Designing a Minibinder Against a Methylobacterium XRE-Family Regulator

The surface covered by the binder was made of short stretches of helix and their adjoining loops, with hydrophobic side chains lying beside glutamates and exposed backbone. It belonged to a Methylobacterium transcriptional regulator with an XRE-family helix-turn-helix domain. All structures and binding effects described here came from computational models, and none was measured.

Target sequence: MPERSELPESQESIGRRLRETREAFNLSPREFYEVVGFSKTQLENYEAGRRLMKPAMAVLVINAFPAAKLDFNWLYHGDLAGTSHDFATRIIARRRSERAA

Starting binder sequence: MSWEEIFALILSDVEAARRVLMRLVRRSLVPPRFRRKIRRFFRNADKLSKEEIEEKLEFFRRIIEVNRPAQ

Predicted starting complex, target first:
């Protein structure tokens, strides 16, 4: 069985997917928090898994990139099925590249 | 019009550049708060260096491109 920190709903996993989302758009941390409406500290804490991103904050991410069709299933559970084909393809490609490195 | 042409247009005719860029924004799914960021850029463009203008345009390009409607 996976450790609790490796579960899709853990703060660490949510933070990792937030970083993956930002990187899929080729955005720096500053560019990303400016578009989404986070502070620098909020983004740092979310991506590091130090703080749980509440649903109201997740909505800011979802609304910043409507074409990607981001949703709670992706951010909180790691499920790409509801996201756009282009976004899902970017995530898959980047994950493969990171494993090959 | 290419992004290089928009950059050059800002340096010569800021109002024309604003009209071109806002047309691209209206055809994209860019959210309202990002539209306000672009309008603020045009209000302050005369206070920015050439390098700062180029950096901001590259940022705007990436956001507009990731928010293009599916076609």
């Amino acid at each position: 069985m996976p450790e609790r920190s490796e579960l899709p709903e853990s703060q660490e996993s949510i933070g990792r997917r937030l970083r993956e989302t930002r990187e899929a758009f080729n955005l720096s941390p500053r560019e990303f928090y400016e578009v989404v409406g986070f502070s620098k500290t909020q983004l740092e804490n979310y991506e590091a898994g130090r703080r749980l991103m509440k649903p109201a904050m997740a909505v800011l991410v979802i609304n910043a990139f409507p074409a990607a069709k981001l949703d709670f299933n992706w951010l909180y559970h790691g499920d790409l099925a509801g996201t756009s084909h282009d976004f899902a393809t970017r995530i898959i490609a980047r994950r493969r590249s990171e494993r090959a490195a | 019009m290419s992004w290089e042409e928009i950059f050059a247009l800002i340096l010569s005719d800021v109002e024309a550049a604003r009209r071109v860029l806002m047309r691209l924004v209206r055809r994209s799914l860019v959210p309202p708060r990002f539209r306000r960021k672009i309008r603020r850029f045009f209000r302050n463009a005369d206070k920015l260096s050439k390098e700062e203008i180029e950096e901001k345009l590259e940022f705007f390009r990436r956001i507009i491109e990731v928010n293009r409607p599916a076609q």

At the start, the 71-residue binder met the target through a loop (L29, P31), helix 3 (R33, F34, K37) and helix 4 (F59, R62, I63, V66, N67). Each round mutated the running best and was compared with it.

Round 1 combined P to L at position 31, R to K at position 33 and R to L at position 62, and was predicted to bind much more weakly. Binder P31 had rested on target A64, R33 had hydrogen-bonded to the backbone of target E34 and V35, and R62 had engaged target N26 and E31. The variant could not be placed reliably, and no single mutation could be blamed.

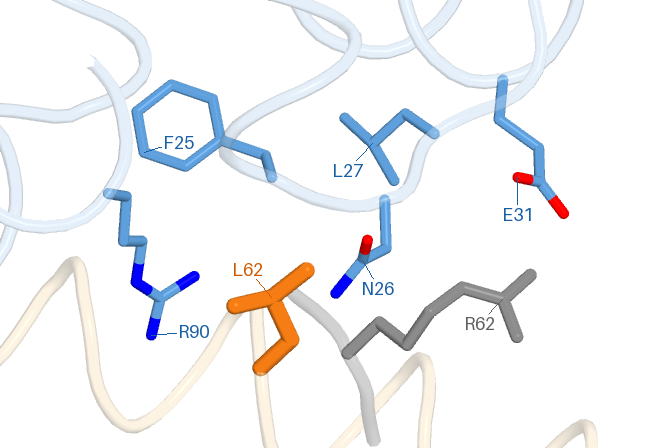
R to L at position 62 near target F25, N26, L27 and E31, with the old side chain gray, the new one orange and target residues blue. Only one of the repeated predictions is pictured each time, with dashes for its possible hydrogen bonds; only those that persist from model to model count as bonds in the text.

Round 2 made K to L at position 37 and A to P at position 70, and was predicted to be neutral. Leucine still packed against target E34 but could not keep lysine's salt bridge. Binder K56 paired with E34 instead, perhaps compensating, while loop position 70 made no lasting contact. Neither mutation was kept.

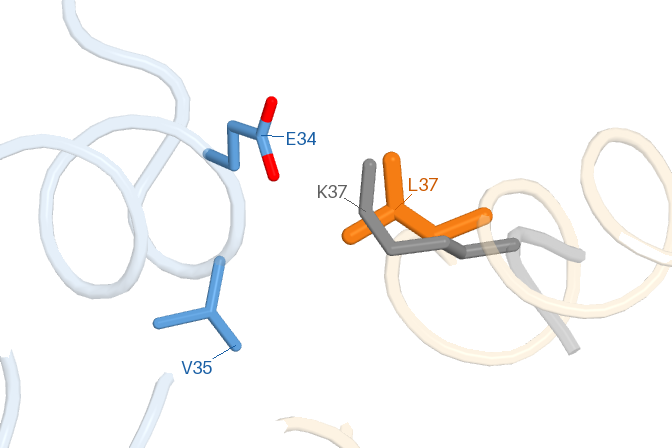
K to L at position 37 beside target E34 and V35.

In round 3, F to R at position 59, R to I at position 62 and I to M at position 63 together ranked far worse. No dependable pose emerged. All three altered the contact face of helix 4, where F59 and R62 had met target E31, and I63 had lain against target L27 and V35.

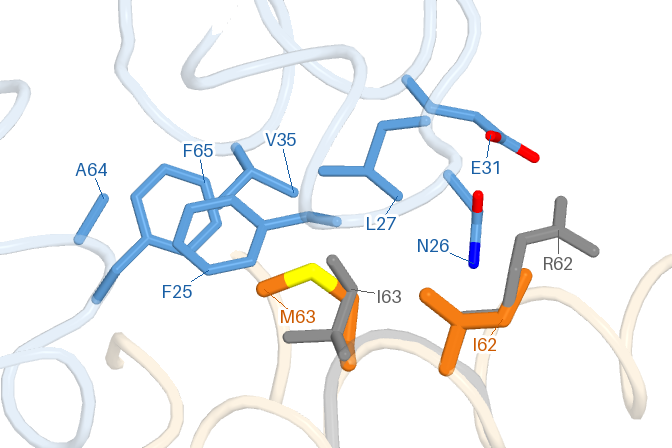
R to I at position 62 and I to M at position 63 near target N26, L27, E31 and V35.

Round 4 paired L to M at position 29 with P to Y at position 31, and was predicted to weaken binding. The original loop residues had covered target A64, P66 and A67. These small side chains may suit compact partners better than a bulky tyrosine, although the new pose was too uncertain to tell.

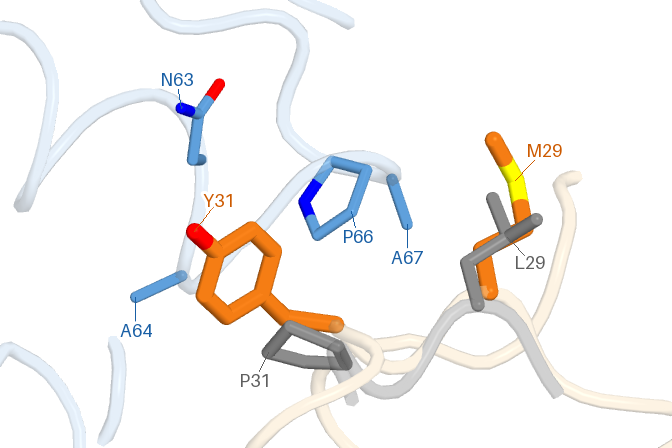
L to M at position 29 and P to Y at position 31 near target A64, P66 and A67.

Round 5, D to R at position 46, scored about level with the running best and was not retained. Neither side chain at this helix 3 site held a target contact. Binder L29 lost touch with target P66, at no evident cost.

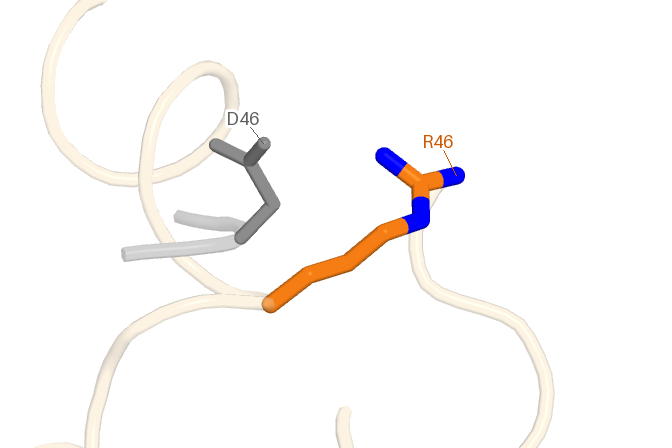
D to R at position 46, with no target residue close enough to draw.

Round 6 introduced R to I at position 33 and V to E at position 66, and scored far below the running best. The model found no trustworthy pose. Isoleucine could not supply arginine's side-chain hydrogen bonds, and glutamate put a charge where valine had nestled against target F25 and F65. Either could have been costly.

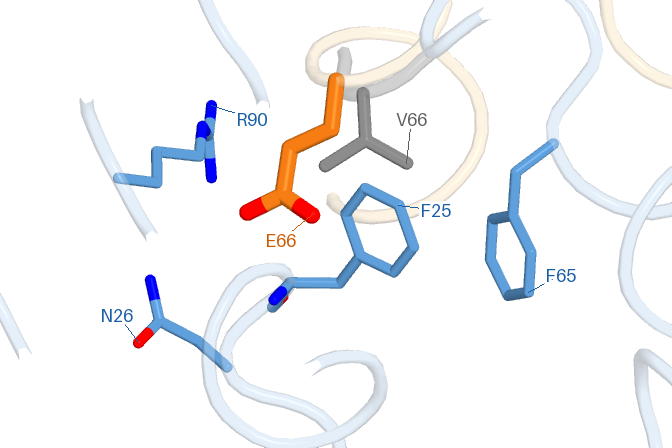
V to E at position 66, laid onto the earlier design's pose, near target F25 and F65.

Round 7 brought S to R at position 12, P to E at position 32 and F to A at position 34, and was predicted to bind more tightly. Positions 12 and 32 had no stable target contact before or after, and alanine gave up phenylalanine's packing on target V35. Binder R33 gained contact with target G37, while N67 lost its hydrogen bond to the backbone of target A64. These shifts did not clearly explain the gain. All three mutations entered the running best.

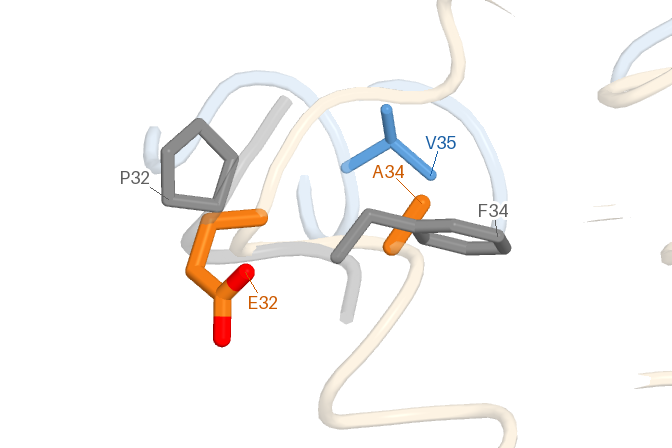
P to E at position 32 and F to A at position 34 near target V35.

For round 8, R to E at position 18 was predicted to leave binding about unchanged. This helix 2 site lay away from the target, which probably explained why a charge reversal was tolerated. It was not carried forward.

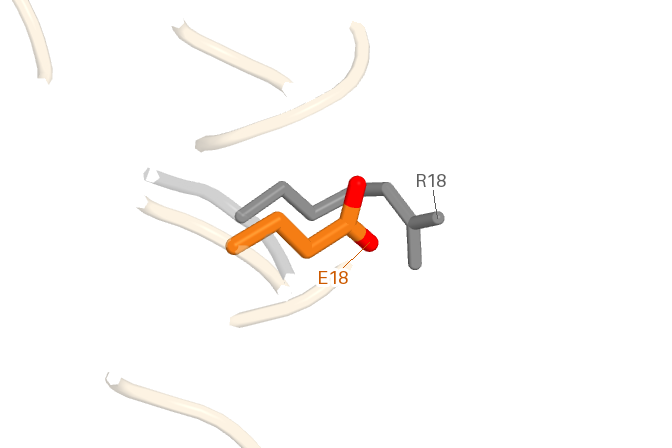
R to E at position 18, with no target residue in drawing range.

Round 9, R to I at position 62 alone, was predicted to be strongly deleterious. Arginine had packed against target N26, hydrogen-bonded to its backbone and formed a salt bridge with target E31. Isoleucine's side chain could provide neither polar interaction, and no convincing pose remained. This loss might also have sufficed to explain rounds 1 and 3.

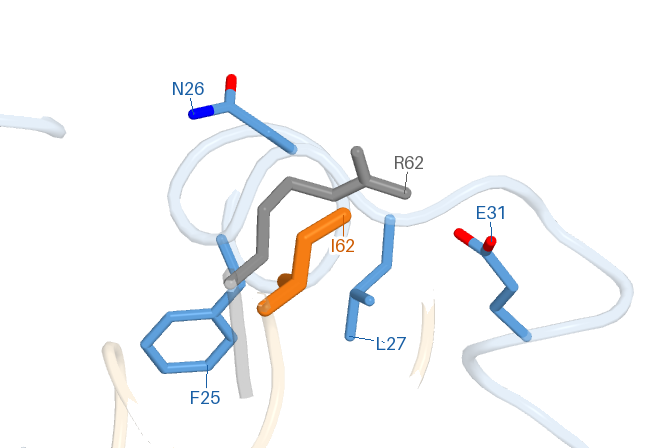
R to I at position 62 near target N26, L27 and E31.

In round 10, P to G at position 31 ranked worse. Proline had packed on target A64, whereas glycine only grazed N63, A64 and P66. Binder K37 also lost its salt bridge, and F59 and R62 lost some packing, suggesting that the rigid proline helped position residues beyond its own loop.

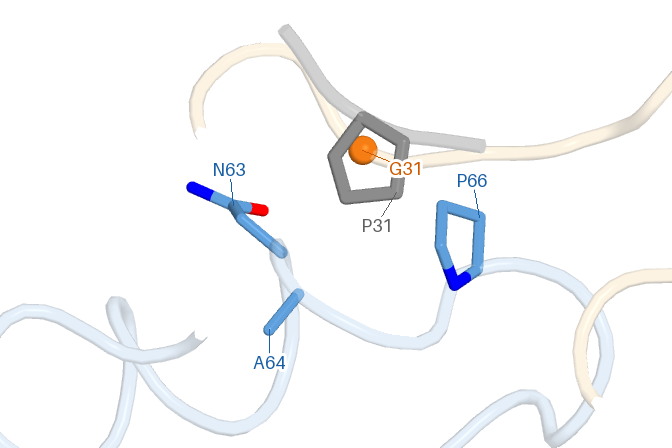
P to G at position 31 near target N63, A64 and P66.

With R to H at position 62, round 11 was predicted to bind more weakly. Histidine preserved the packing and backbone hydrogen bond at target N26, but not the salt bridge to E31. The penalty was milder than with isoleucine, suggesting that both hydrogen bonding and positive charge contributed here.

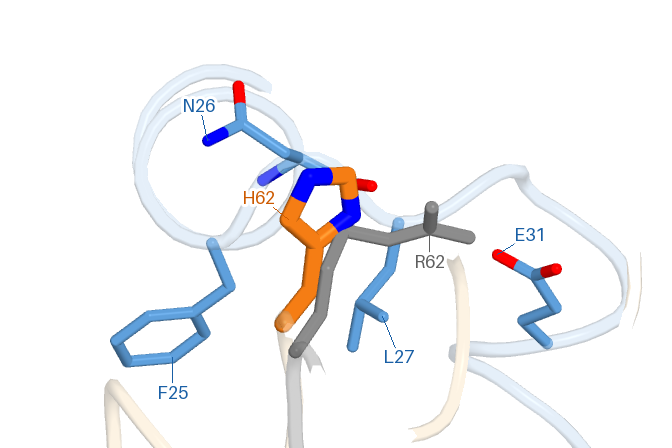
R to H at position 62 near target N26 and E31.

Round 12 joined L to V at position 29, R to K at position 33 and N to A at position 67, and ranked far worse. Binder L29 had contacted target P66 and A67, R33 had lain against target V35 and G37, and N67 had been marginal. Lysine kept the charge without arginine's broad, flat tip, but the pose was unresolved and the cause could not be isolated.

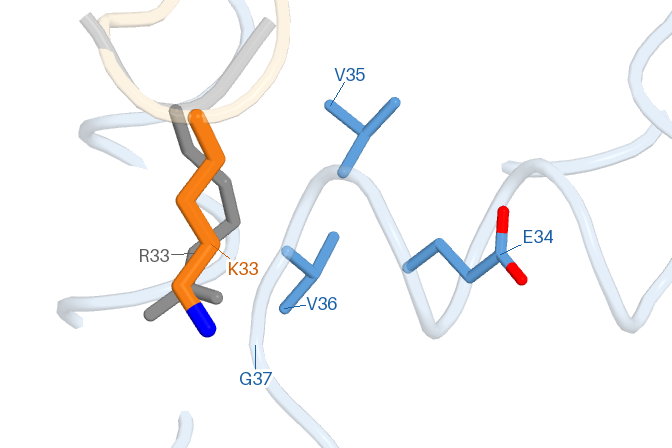
R to K at position 33 near target E34, V35 and G37.

Round 13 made K to R at position 47 and I to L at position 63, and was predicted to strengthen binding. Position 47 stayed clear of the target. Isoleucine had by now only brushed target V35 and F65, whereas leucine, branching farther from the backbone, packed against V35. That fit was a plausible source of the gain, though it was not tested alone. Binder K37 lost its salt bridge to target E34. Both mutations were carried forward.

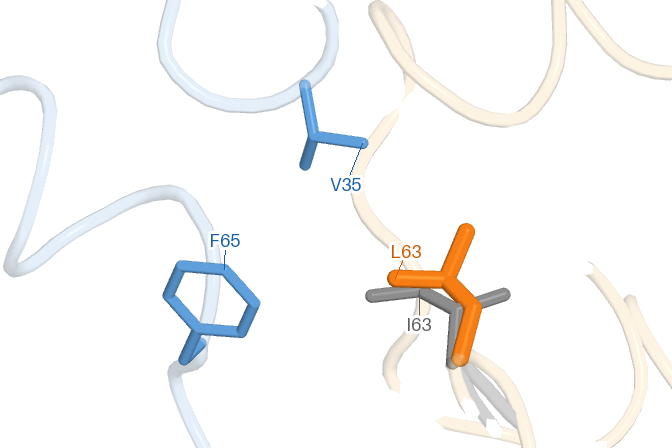
I to L at position 63 near target V35 and F65.

In round 14, L to I at position 29, F to V at position 59 and R to Q at position 68 scored far below the running best. Binder L29 had packed on target A67, and loop residue R68 had scarcely reached it. F59 had spanned target L27, E31 and V35, a patch probably too wide for valine, but no reliable pose was available to confirm this.

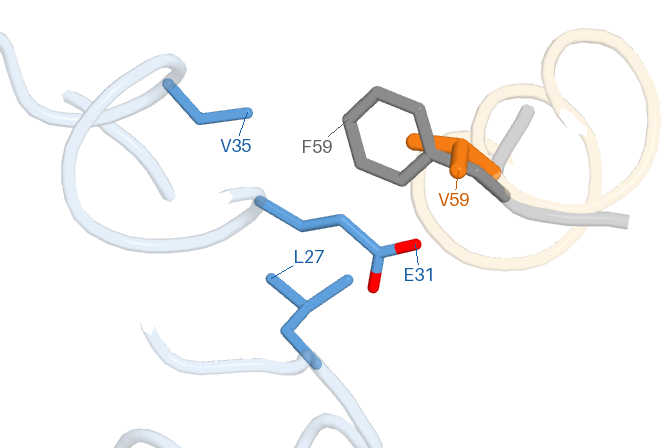
F to V at position 59 near target L27, E31 and V35.

Round 15 coupled E to R at position 15 with F to M at position 59, and was predicted to weaken binding greatly. Position 15 lay outside the interface. Methionine kept contact with target E31 but lost L27 and V35, so the likelier cause was the loss of a broad ring covering hydrophobic surface.

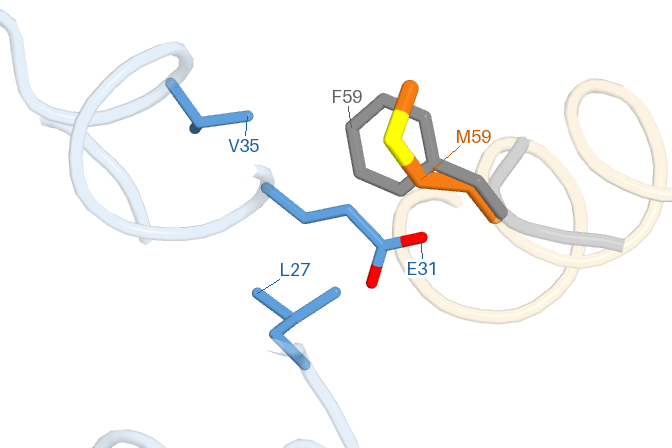
F to M at position 59 near target L27, E31 and V35.

Round 16 comprised R to A at position 33, F to R at position 59 and E to T at position 65, and ranked far worse. Its pose was uncertain. Binder E65 had made no steady contact, but alanine removed the side chain that bonded to target E34's backbone, and arginine brought charge to the largely hydrophobic patch under F59.

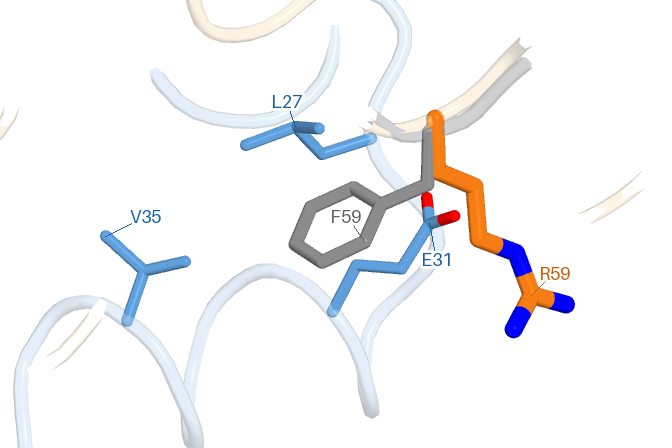
F to R at position 59 near target L27, E31 and V35.

In round 17, R to H at position 33 and L to Q at position 63 were together predicted to be highly deleterious. No credible pose was found. Histidine may have been too short to reach the backbone of target E34, and polar glutamine was probably a poor partner for target V35.

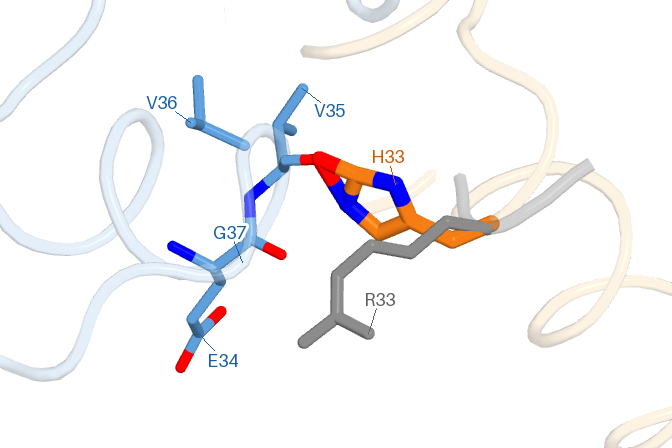
R to H at position 33 near target E34, V35 and G37.

Round 18, K to L at position 37 alone, was predicted to bind much more tightly and became the running best. Lysine had packed only on target E34, whereas leucine reached both E34 and V35, and binder P31 gained contact with target P66. The same mutation had been part of neutral round 2, when lysine still had a salt bridge to lose and binder F34 still occupied V35. The changed surroundings may explain the difference, although round 2 also altered position 70.

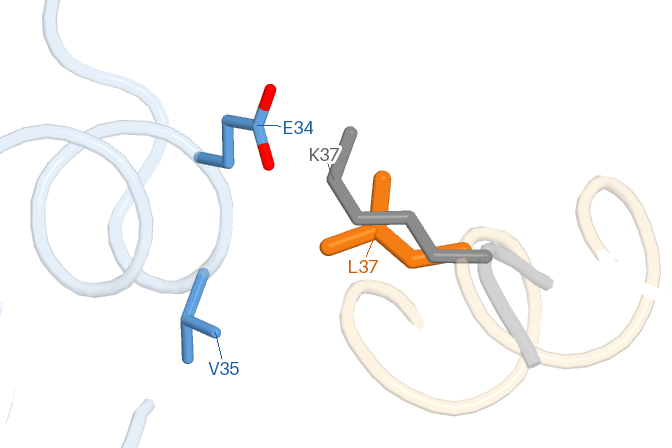
K to L at position 37 beside target E34 and V35.

The round 18 design was the best overall, ranking far better than the start with a confidently modelled interface. It carried R12, E32, A34, L37, R47 and L63.

Final binder sequence: MSWEEIFALILRDVEAARRVLMRLVRRSLVPERARRLIRRFFRNADRLSKEEIEEKLEFFRRLIEVNRPAQ

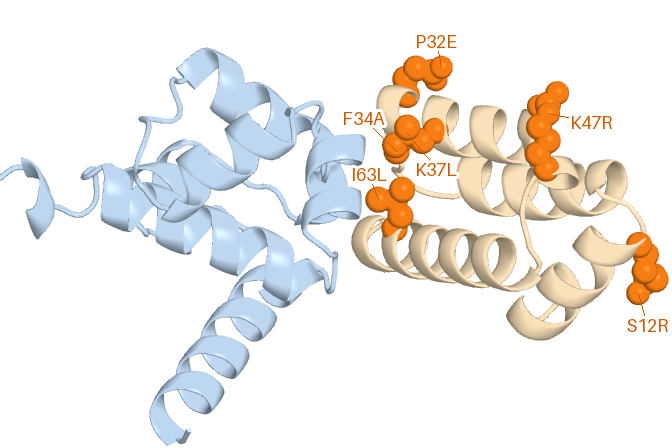
The final complex, with the target pale blue, the binder pale orange and side chains that differ from the start as orange spheres.

The predictions favored a hydrophobic center around target V35, covered by binder L37, F59 and L63, with the aromatic ring also reaching target L27. Beside it, they retained V66 against target F25 and F65, and L29 and a rigid P31 against target A64, P66 and A67. Among polar contacts, they favored arginine at binder position 62 for target N26 and E31. Binder K56 paired with target E34, and R33 bonded to that residue's backbone, although position 33 was never mutated alone.

The predictions argued against glycine at binder position 31 and against isoleucine or histidine at 62. Less directly, from combined mutations, they discouraged replacing R33 or F59, or placing polar side chains at 63 or 66. Charge reversals at 18 and 46, away from the interface, offered no predicted benefit.